Reshaping a nanobody against a DUF1987 protein

The target, a DUF1987 domain-containing protein from Fulvivirga, possibly one domain of it, reads: MSKLFLEPTEDSPRILFNSDTGHLVIRGRSFMEDTSPFYFAIIEWLRDYFKNPKPYTLLELEFDYINSASYRMVVDVIGELNKYFVIGYIIEVRWGYYPDDECLAEMGEELKDMFDLPIQSNVIAS

The starting binder, a 112-residue nanobody, reads: EVQLVESGGGLVQAGGSLRLSCVASGITIDDGIHAWYRQPPGNERDWVATIINDNPLYADSVKGRFTVSRDNAKNTLYLQMNSLEPEDTATYYCWDNKGQIWGQGTLVTVSS

Co-folded model of the target and the binder:
Amino acid sequence: MSKLFLEPTEDSPRILFNSDTGHLVIRGRSFMEDTSPFYFAIIEWLRDYFKNPKPYTLLELEFDYINSASYRMVVDVIGELNKYFVIGYIIEVRWGYYPDDECLAEMGEELKDMFDLPIQSNVIAS
Amino acid sequence: EVQLVESGGGLVQAGGSLRLSCVASGITIDDGIHAWYRQPPGNERDWVATIINDNPLYADSVKGRFTVSRDNAKNTLYLQMNSLEPEDTATYYCWDNKGQIWGQGTLVTVSS
């Protein structure tokens, strides 16, 4: 599986999915009007990656801003990982948020309650 | 203004081939995420194929029969459709992440 390496756009985040290490990063802002095609591409990449994944996979999510439609798609992304987690793959999610973002902090705590896979929710140091 | 225009649809018999084109204006087709979706009559829009930079991904139902490609010089995304089946009948749409935009669609009808 090839690396998925995307620069951010005005309203979509940077993607740094390293299939050689299992280190997957989504970083920046997500407020696309139609969120589905972007995040579905991410989900399909993950499905292909998990045909032969690394022994340990880490998804880091570091949003400056995320709207509700994007958050619902991120829930779907983590849900895809959770399916692999429950059948035995080693997966961790890290949810980072900047100081003063109470909405993102609350989202991180919600994610912990939704899924079986380990999710850490921590403030990002500037 | 930014737009995507699909073409190349039509009526084709099962087993036939079509090549769809999606020409962009006001935005450059280059690296990034570009996708083809389709909407069968009376159904919701389904994913067909995505090209991410130079790496294609396909729905299981089209894998081995369809090929997505990009020609940067012509600012065009393509979908080559081979071994068409009646179940492939749909309006086909292209989508571009940079522009956050859909085309208006091109109808493909596959007769048995």
């Amino acid at each position: 599986m090839s690396k998925l390496f995307l620069e951010p756009t005005e309203d979509s985040p940077r993607i740094l999915f390293n299939s050689d290490t299992g280190h997957l990063v989504i970083r920046g802002r997500s407020f696309m009007e139609d969120t589905s095609p972007f995040y579905f591409a991410i989900i399909e990449w993950l499905r292909d990656y998990f045909k032969n994944p690394k022994p340990y996979t880490l998804l880091e999510l570091e949003f400056d801003y995320i709207n509700s439609a994007s958050y619902r798609m991120v829930v779907d992304v983590i849900g895809e990982l959770n399916k692999y987690f429950v059948i035995g793959y080693i997966i961790e999610v890290r949810w980072g948020y900047y100081p003063d973002d109470e909405c993102l902090a609350e989202m991180g705590e919600e994610l912990k309650d939704m899924f079986d896979l380990p999710i850490q929710s921590n403030v990002i140091a500037s | 203004e930014v737009q995507l225009v699909e073409s190349g649809g039509g009526l084709v018999q099962a087993g036939g081939s079509l090549r769809l084109s999606c020409v962009a204006s006001g935005i450059t087709i280059d690296d990034g995420i570009h996708a083809w979706y389709r909407q069968p009559p009376g159904n919701e829009r389904d994913w067909v194929a995505t090209i991410i930079n130079d790496n294609p991904l396909y729905a299981d139902s089209v894998k081995g029969r369809f090929t997505v490609s990009r020609d940067n010089a012509k600012n065009t995304l393509y979908l080559q459709m081979n071994s068409l089946e009646p179940e492939d009948t749909a309006t086909y749409y292209c989508w571009d992440n940079k522009g956050q935009i859909w085309g208006q669609g091109t109808l493909v009808t596959v007769s048995s």

Numbering runs sequentially along each chain, without an antibody scheme. The site spans the target's N-terminal loop and strand, M1 to L6, a helical face from P37 to K51, and neighboring loops. Binder I33 lies against target L6, F38 and A41. The binder's CDR2 meets the strand and target E44, W45 and D48, while its CDR3 meets target S12, M32, P37 and F38.

All structures and outcomes here come from comparing computed models, with nothing measured. Each mutant is made from the incumbent, the best design so far, and judged against it.

Q: What happens with L57M in CDR2?

A: The mutant is more likely to bind, by the model, and becomes the incumbent. Leucine lies against target E44, W45 and D48, whereas the unbranched, more flexible methionine keeps only E44. The contacts do not explain the gain.

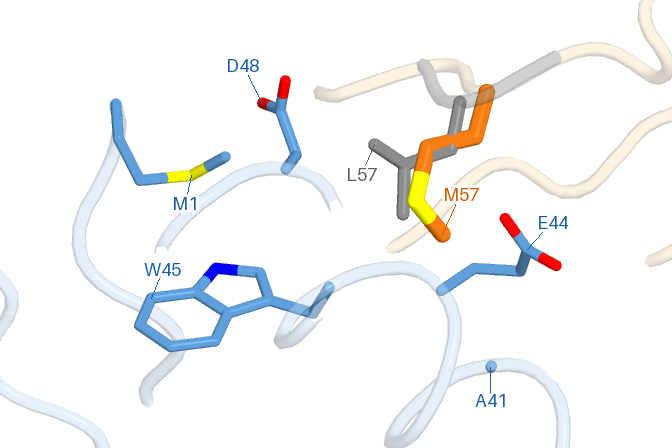
L57M beside target E44, W45 and D48, with the old side chain gray, the new one orange and target residues blue. Here and below, any dashes link polar atoms that lie close in one sampled model; the text goes by what most predictions agree on, which may be fewer bonds.

Q: What about I52M, also in CDR2?

A: By the model, binding is less likely, and the mutation is dropped. Isoleucine touches target L4. Methionine keeps that contact and reaches target W45, and binder N53 gains a hydrogen bond to the backbone of target K3. Added contacts are evidently no guarantee of improvement.

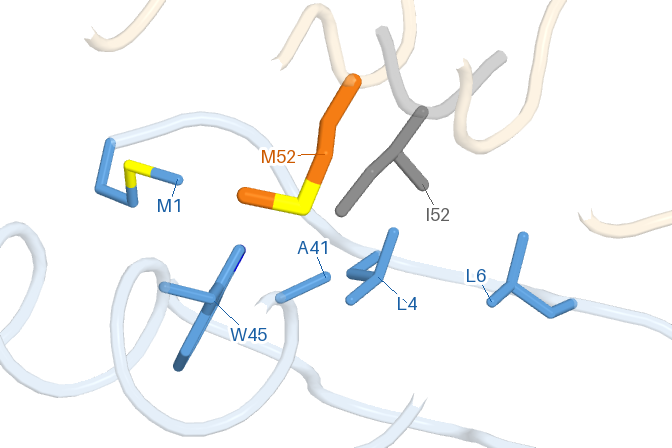
I52M with target L4, L6, A41 and W45.

Q: Suppose I52M comes together with N55E and M57L, all in CDR2?

A: This mutant is more likely to bind, by the model, and all three mutations carry forward. M52 extends from target L4 to A41 and W45. E55 keeps asparagine's hydrogen bond to target S2, adds one to its backbone, and rests against target M1 and S2. The restored L57 touches target M1 and D48 as well as E44, and binder N53 bonds to the target K3 backbone.

No single mutation earns the credit. Since I52M alone is unfavorable, its value may depend on its neighbors.

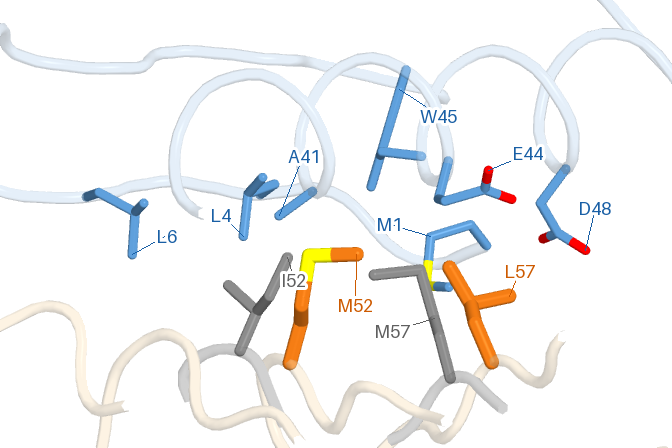
I52M and M57L among target M1, L4, A41, E44, W45 and D48.

Q: Does I33L in CDR1 make a difference?

A: The model finds it more likely to bind, and it becomes the incumbent. Isoleucine by now touches only target L6 and A41; leucine also reaches F38. Binder N53 moves its hydrogen bond from the backbone of target K3 to that of F5. Leucine branches farther from the main chain, which plausibly fits this hydrophobic patch better at the same size.

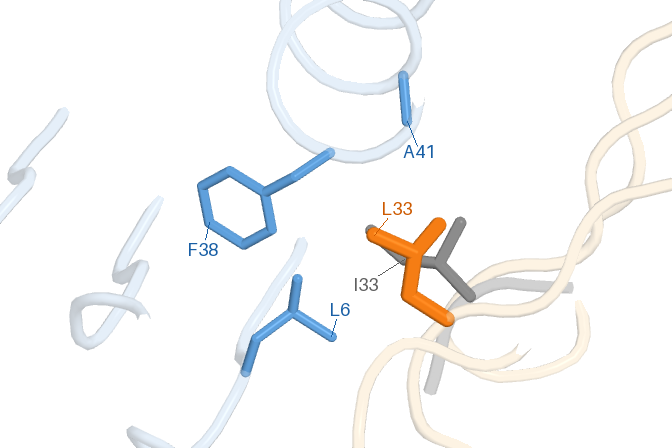
I33L against target L6, F38 and A41.

Q: How does Q100E in CDR3 fare?

A: It is far less likely to bind, by the model, and the incumbent stays. Glutamine rests on target M32, but with glutamate the model cannot place the nanobody reliably. The shapes are nearly identical, so a reasonable suspect is the new negative charge near target D11 and D34.

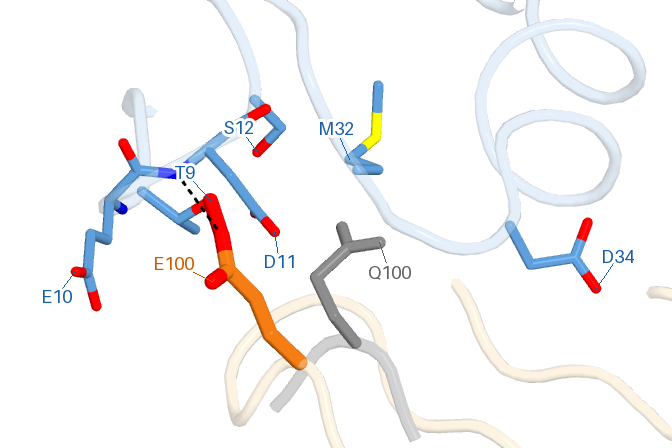
Q100E near target D11, S12, M32 and D34.

Q: What comes of L33M in CDR1 with T50F and N53L in CDR2?

A: The combination is less likely to bind, by the model, and is set aside. M33 keeps target L6 and A41 but loses F38. Where threonine grazes target A41, F50 covers M1, L4 and A41. L53 has no stable contact, giving up asparagine's packing on target L4 and its bond to the F5 backbone, which a leucine side chain cannot make.

Elsewhere, binder Y37 bonds to the target P37 backbone, and binder D60 forms a salt bridge with target K51. Binder M52 trades target W45 for F5, and binder E55 loosens its hold on target S2. The losses apparently outweigh the gains, though no one mutation can be blamed.

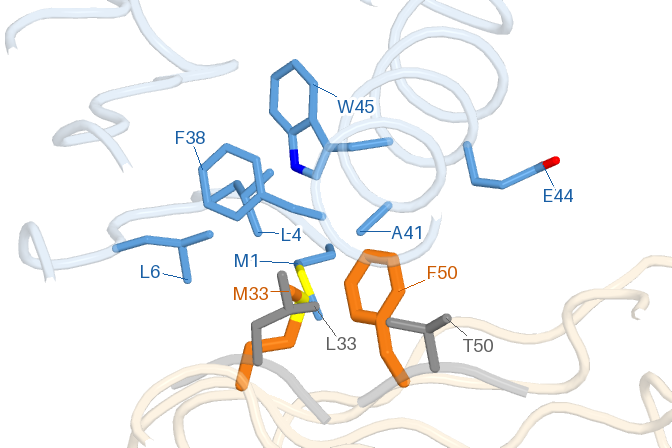
L33M and T50F with target M1, L4, L6, F38 and A41.

Q: And L33F, E55Q and N97D, one in each CDR?

A: Binding becomes far less likely, by the model, so none is kept. No dependable arrangement emerges. The mutations put a ring into the patch around target L6, remove a charge beside target S2, and add one beside target F38. Any of these could be responsible.

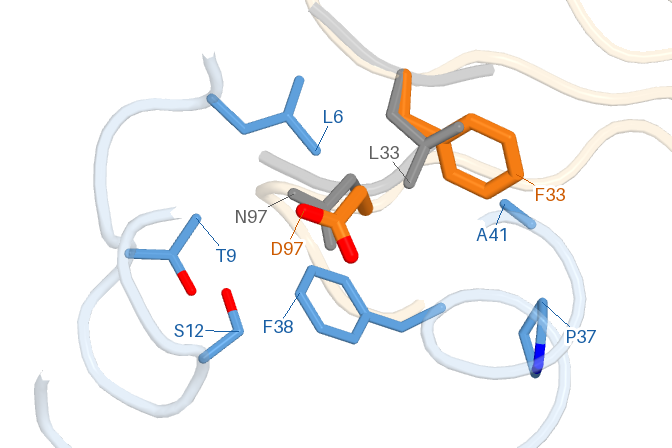
L33F and N97D laid onto the incumbent's pose, near target L6, S12, F38 and A41.

Q: What if L33Y in CDR1 joins W95I and N97H in CDR3?

A: The model rates this mutant far less likely to bind, and it is discarded. Its position on the target is uncertain. In the incumbent, all three binder residues touch target F38, and W95 also covers P37. Enlarging two while shrinking the third may spoil a shared fit.

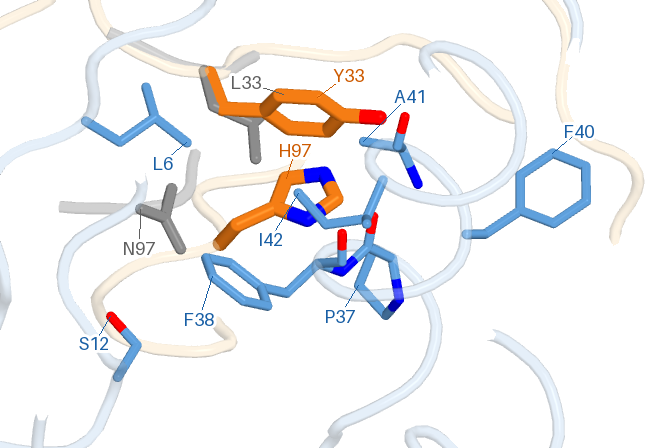
L33Y and N97H laid onto the incumbent's pose, around target L6, P37, F38 and A41.

Q: How about M52F in CDR2 with N97Q and Q100W in CDR3?

A: This mutant is far less likely to bind, by the model, and the incumbent stands. The model settles on no trustworthy complex. Each replacement is bulkier, at positions that meet target L4 and W45, F38, and M32 respectively. Crowding is possible, but cannot be traced to one site.

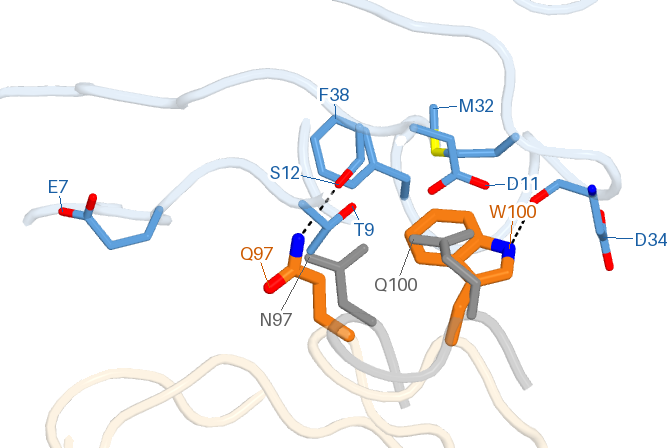
Q100W and N97Q near target D11, S12, M32, D34 and F38.

Q: What follows from L57R in CDR2 with W95I and N97F in CDR3?

A: By the model, the chance of binding falls sharply, and these are dropped. Arginine might seem a good partner for target E44 and D48, which leucine touches, but no reliable pose appears. Because the binder residues against target P37 and F38 change too, arginine cannot be judged separately.

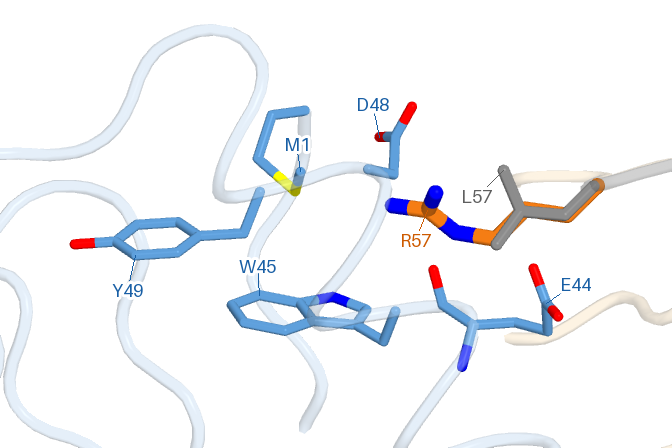
L57R laid onto the incumbent's pose, beside target E44, W45 and D48.

Q: What does L57N do alone?

A: It leaves the nanobody far less likely to bind, by the model, and is rejected. Leucine packs against target E44 and D48, while asparagine only brushes E44. Binder L33 also loses target F38, binder M52 loses target W45, and binder N53 loses its bond to the target F5 backbone. With leucine and methionine both serviceable, this position seems to need nonpolar bulk despite its acidic neighbors.

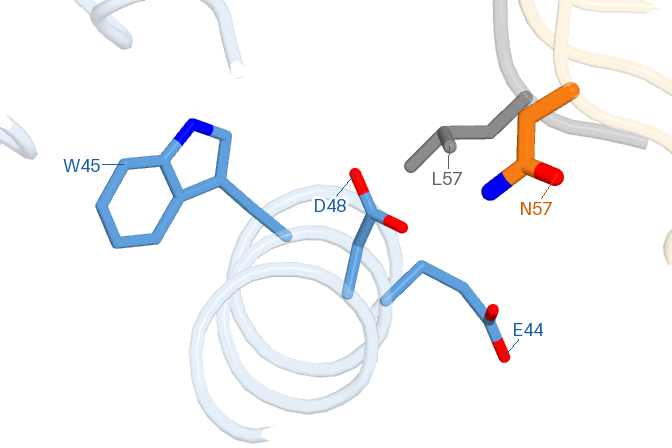
L57N beside target E44, W45 and D48.

Q: What is the effect of G32F in CDR1?

A: The mutant is much less likely to bind, by the model, so glycine stays. Glycine grazes target L6, and the large ring does little more, skimming F5 and L6. Binder M52 gains target A41, but binder L33 loses target F38 and binder N53 its bond to the target F5 backbone. Glycine may permit a loop shape that positions its neighbors.

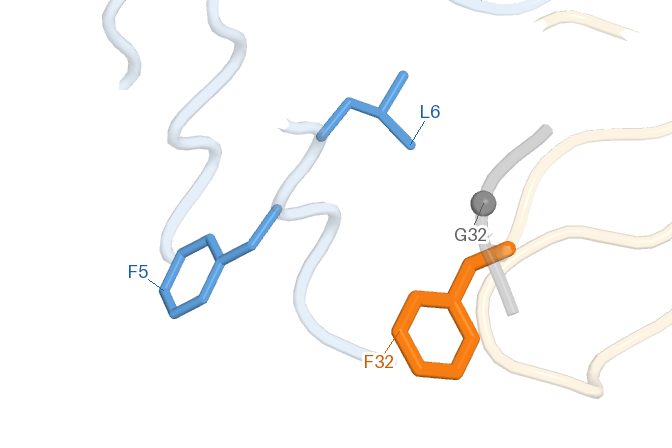
G32F next to target F5 and L6.

Q: How does E55D in CDR2 compare?

A: It is about as likely to bind, by the model, and the incumbent remains. The shorter aspartate still packs on target S2 and hydrogen-bonds to it, but loses the bond to its backbone. Binder M52 gains target A41, while binder L33 loses target F38. Either acid appears adequate here.

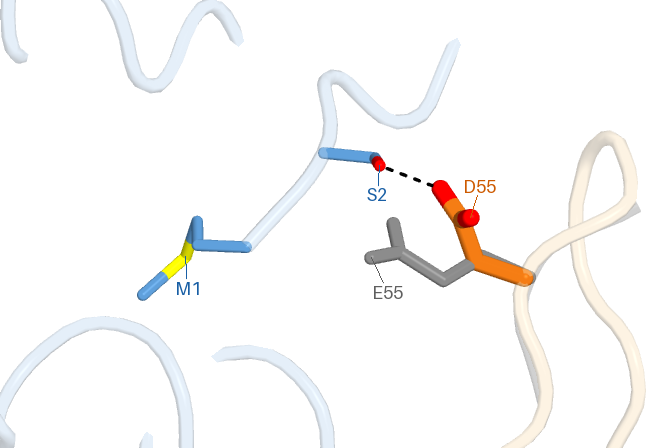
E55D with target M1 and S2.

Q: What about L33F by itself?

A: The model makes this far less likely to bind, and leucine stays. Leucine's packing on target L6, F38 and A41 gives way to no credible pose. The ring is probably too bulky or rigid for that space. It could account for the earlier result with L33F, E55Q and N97D, without clearing the other two.

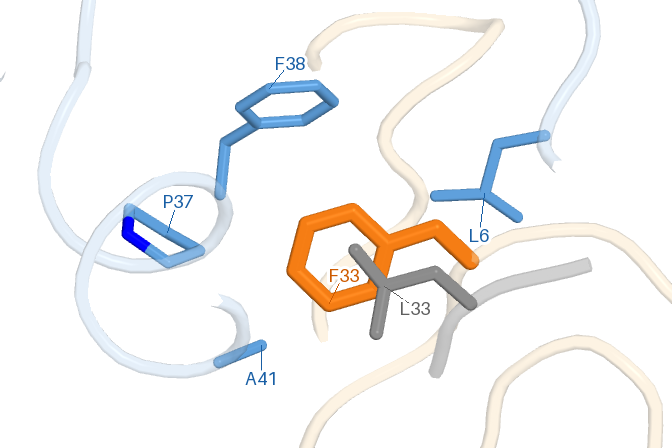
L33F among target L6, P37, F38 and A41.

Q: And L33Q at the same position?

A: Binding is far less likely, by the model, and the mutation is dropped. Glutamine touches target F38 and bonds to its backbone, but abandons L6 and A41, and the nanobody shifts. Binder M52 leaves target W45, and binder N53 and E55 lose their bonds to the target backbone. The new hydrogen bond seems poor compensation for hydrophobic packing.

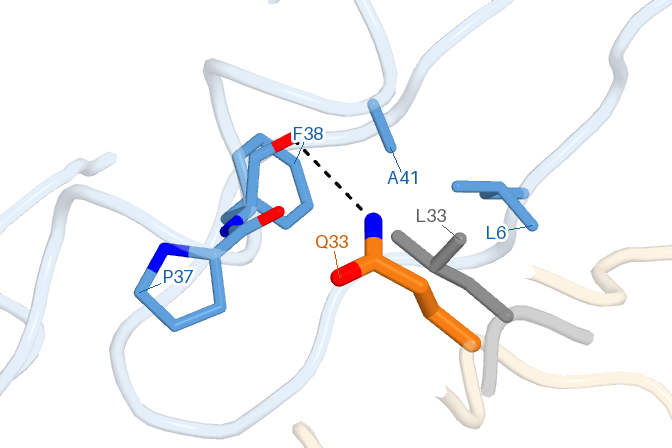
L33Q among target L6, P37, F38 and A41.

Q: What happens with L33I in CDR1 plus M52W and N53F in CDR2?

A: By the model, this mutant is far less likely to bind, and the incumbent holds. It has no well-supported placement. Isoleucine is accommodated in earlier designs, so suspicion leans toward the rings: tryptophan may crowd target L4 and W45, and phenylalanine's side chain cannot hydrogen-bond to the target F5 backbone. Neither is tested alone.

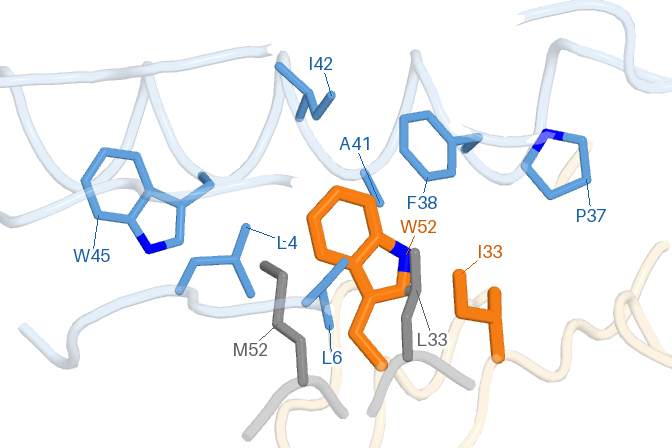
M52W and L33I with target L4, L6, F38, A41 and W45.

Q: What does N97L in CDR3 bring?

A: The nanobody becomes far less likely to bind, by the model, and asparagine stays. Leucine keeps the contact with target F38 and adds T9, but binder W95 loses target F38 and binder E55 loses its bond to the target S2 backbone. Leucine may disturb the packing of W95, costing more than it adds.

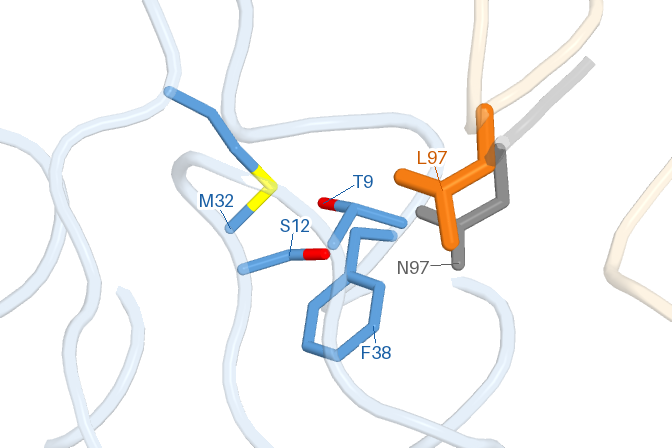
N97L near target T9, S12, M32 and F38.

The best design overall is the incumbent established by I33L, which also carries I52M and N55E. It is far more likely to bind than the start, by the model, and its predicted interface is confident.

Its sequence is: EVQLVESGGGLVQAGGSLRLSCVASGITIDDGLHAWYRQPPGNERDWVATIMNDEPLYADSVKGRFTVSRDNAKNTLYLQMNSLEPEDTATYYCWDNKGQIWGQGTLVTVSS

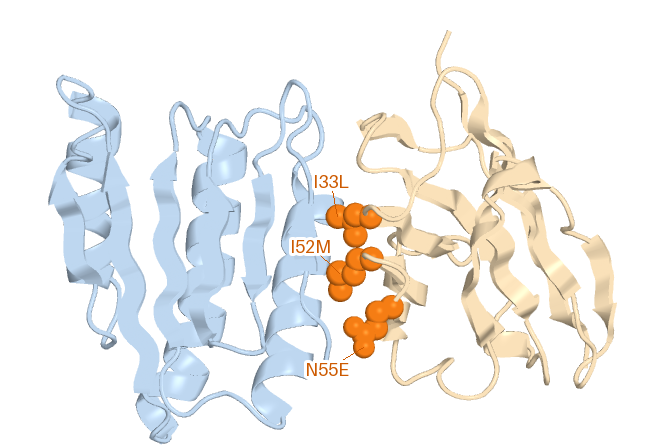
The final complex, with the target pale blue, the binder pale orange and side chains that differ from the start as orange spheres.

For this target, the predictions favor a medium aliphatic side chain at binder position 33, preferably leucine, against target L6, F38 and A41. In CDR2 they favor M52 on target L4 and W45, though only alongside its neighboring changes, N53 bonding to the target F5 backbone, either acid at 55 beside target S2, and leucine or methionine at 57 against target E44.

They also favor keeping binder W95 and N97 around target F38, and neutral Q100 on target M32. Framework W47, on target F40 and E44, and framework Y37 and W102, on target P37, complete the modelled interface but are never varied. The changes to avoid in the binder, by the model, are phenylalanine at 32 or 33, glutamine at 33, asparagine at 57, leucine at 97 and glutamate at 100.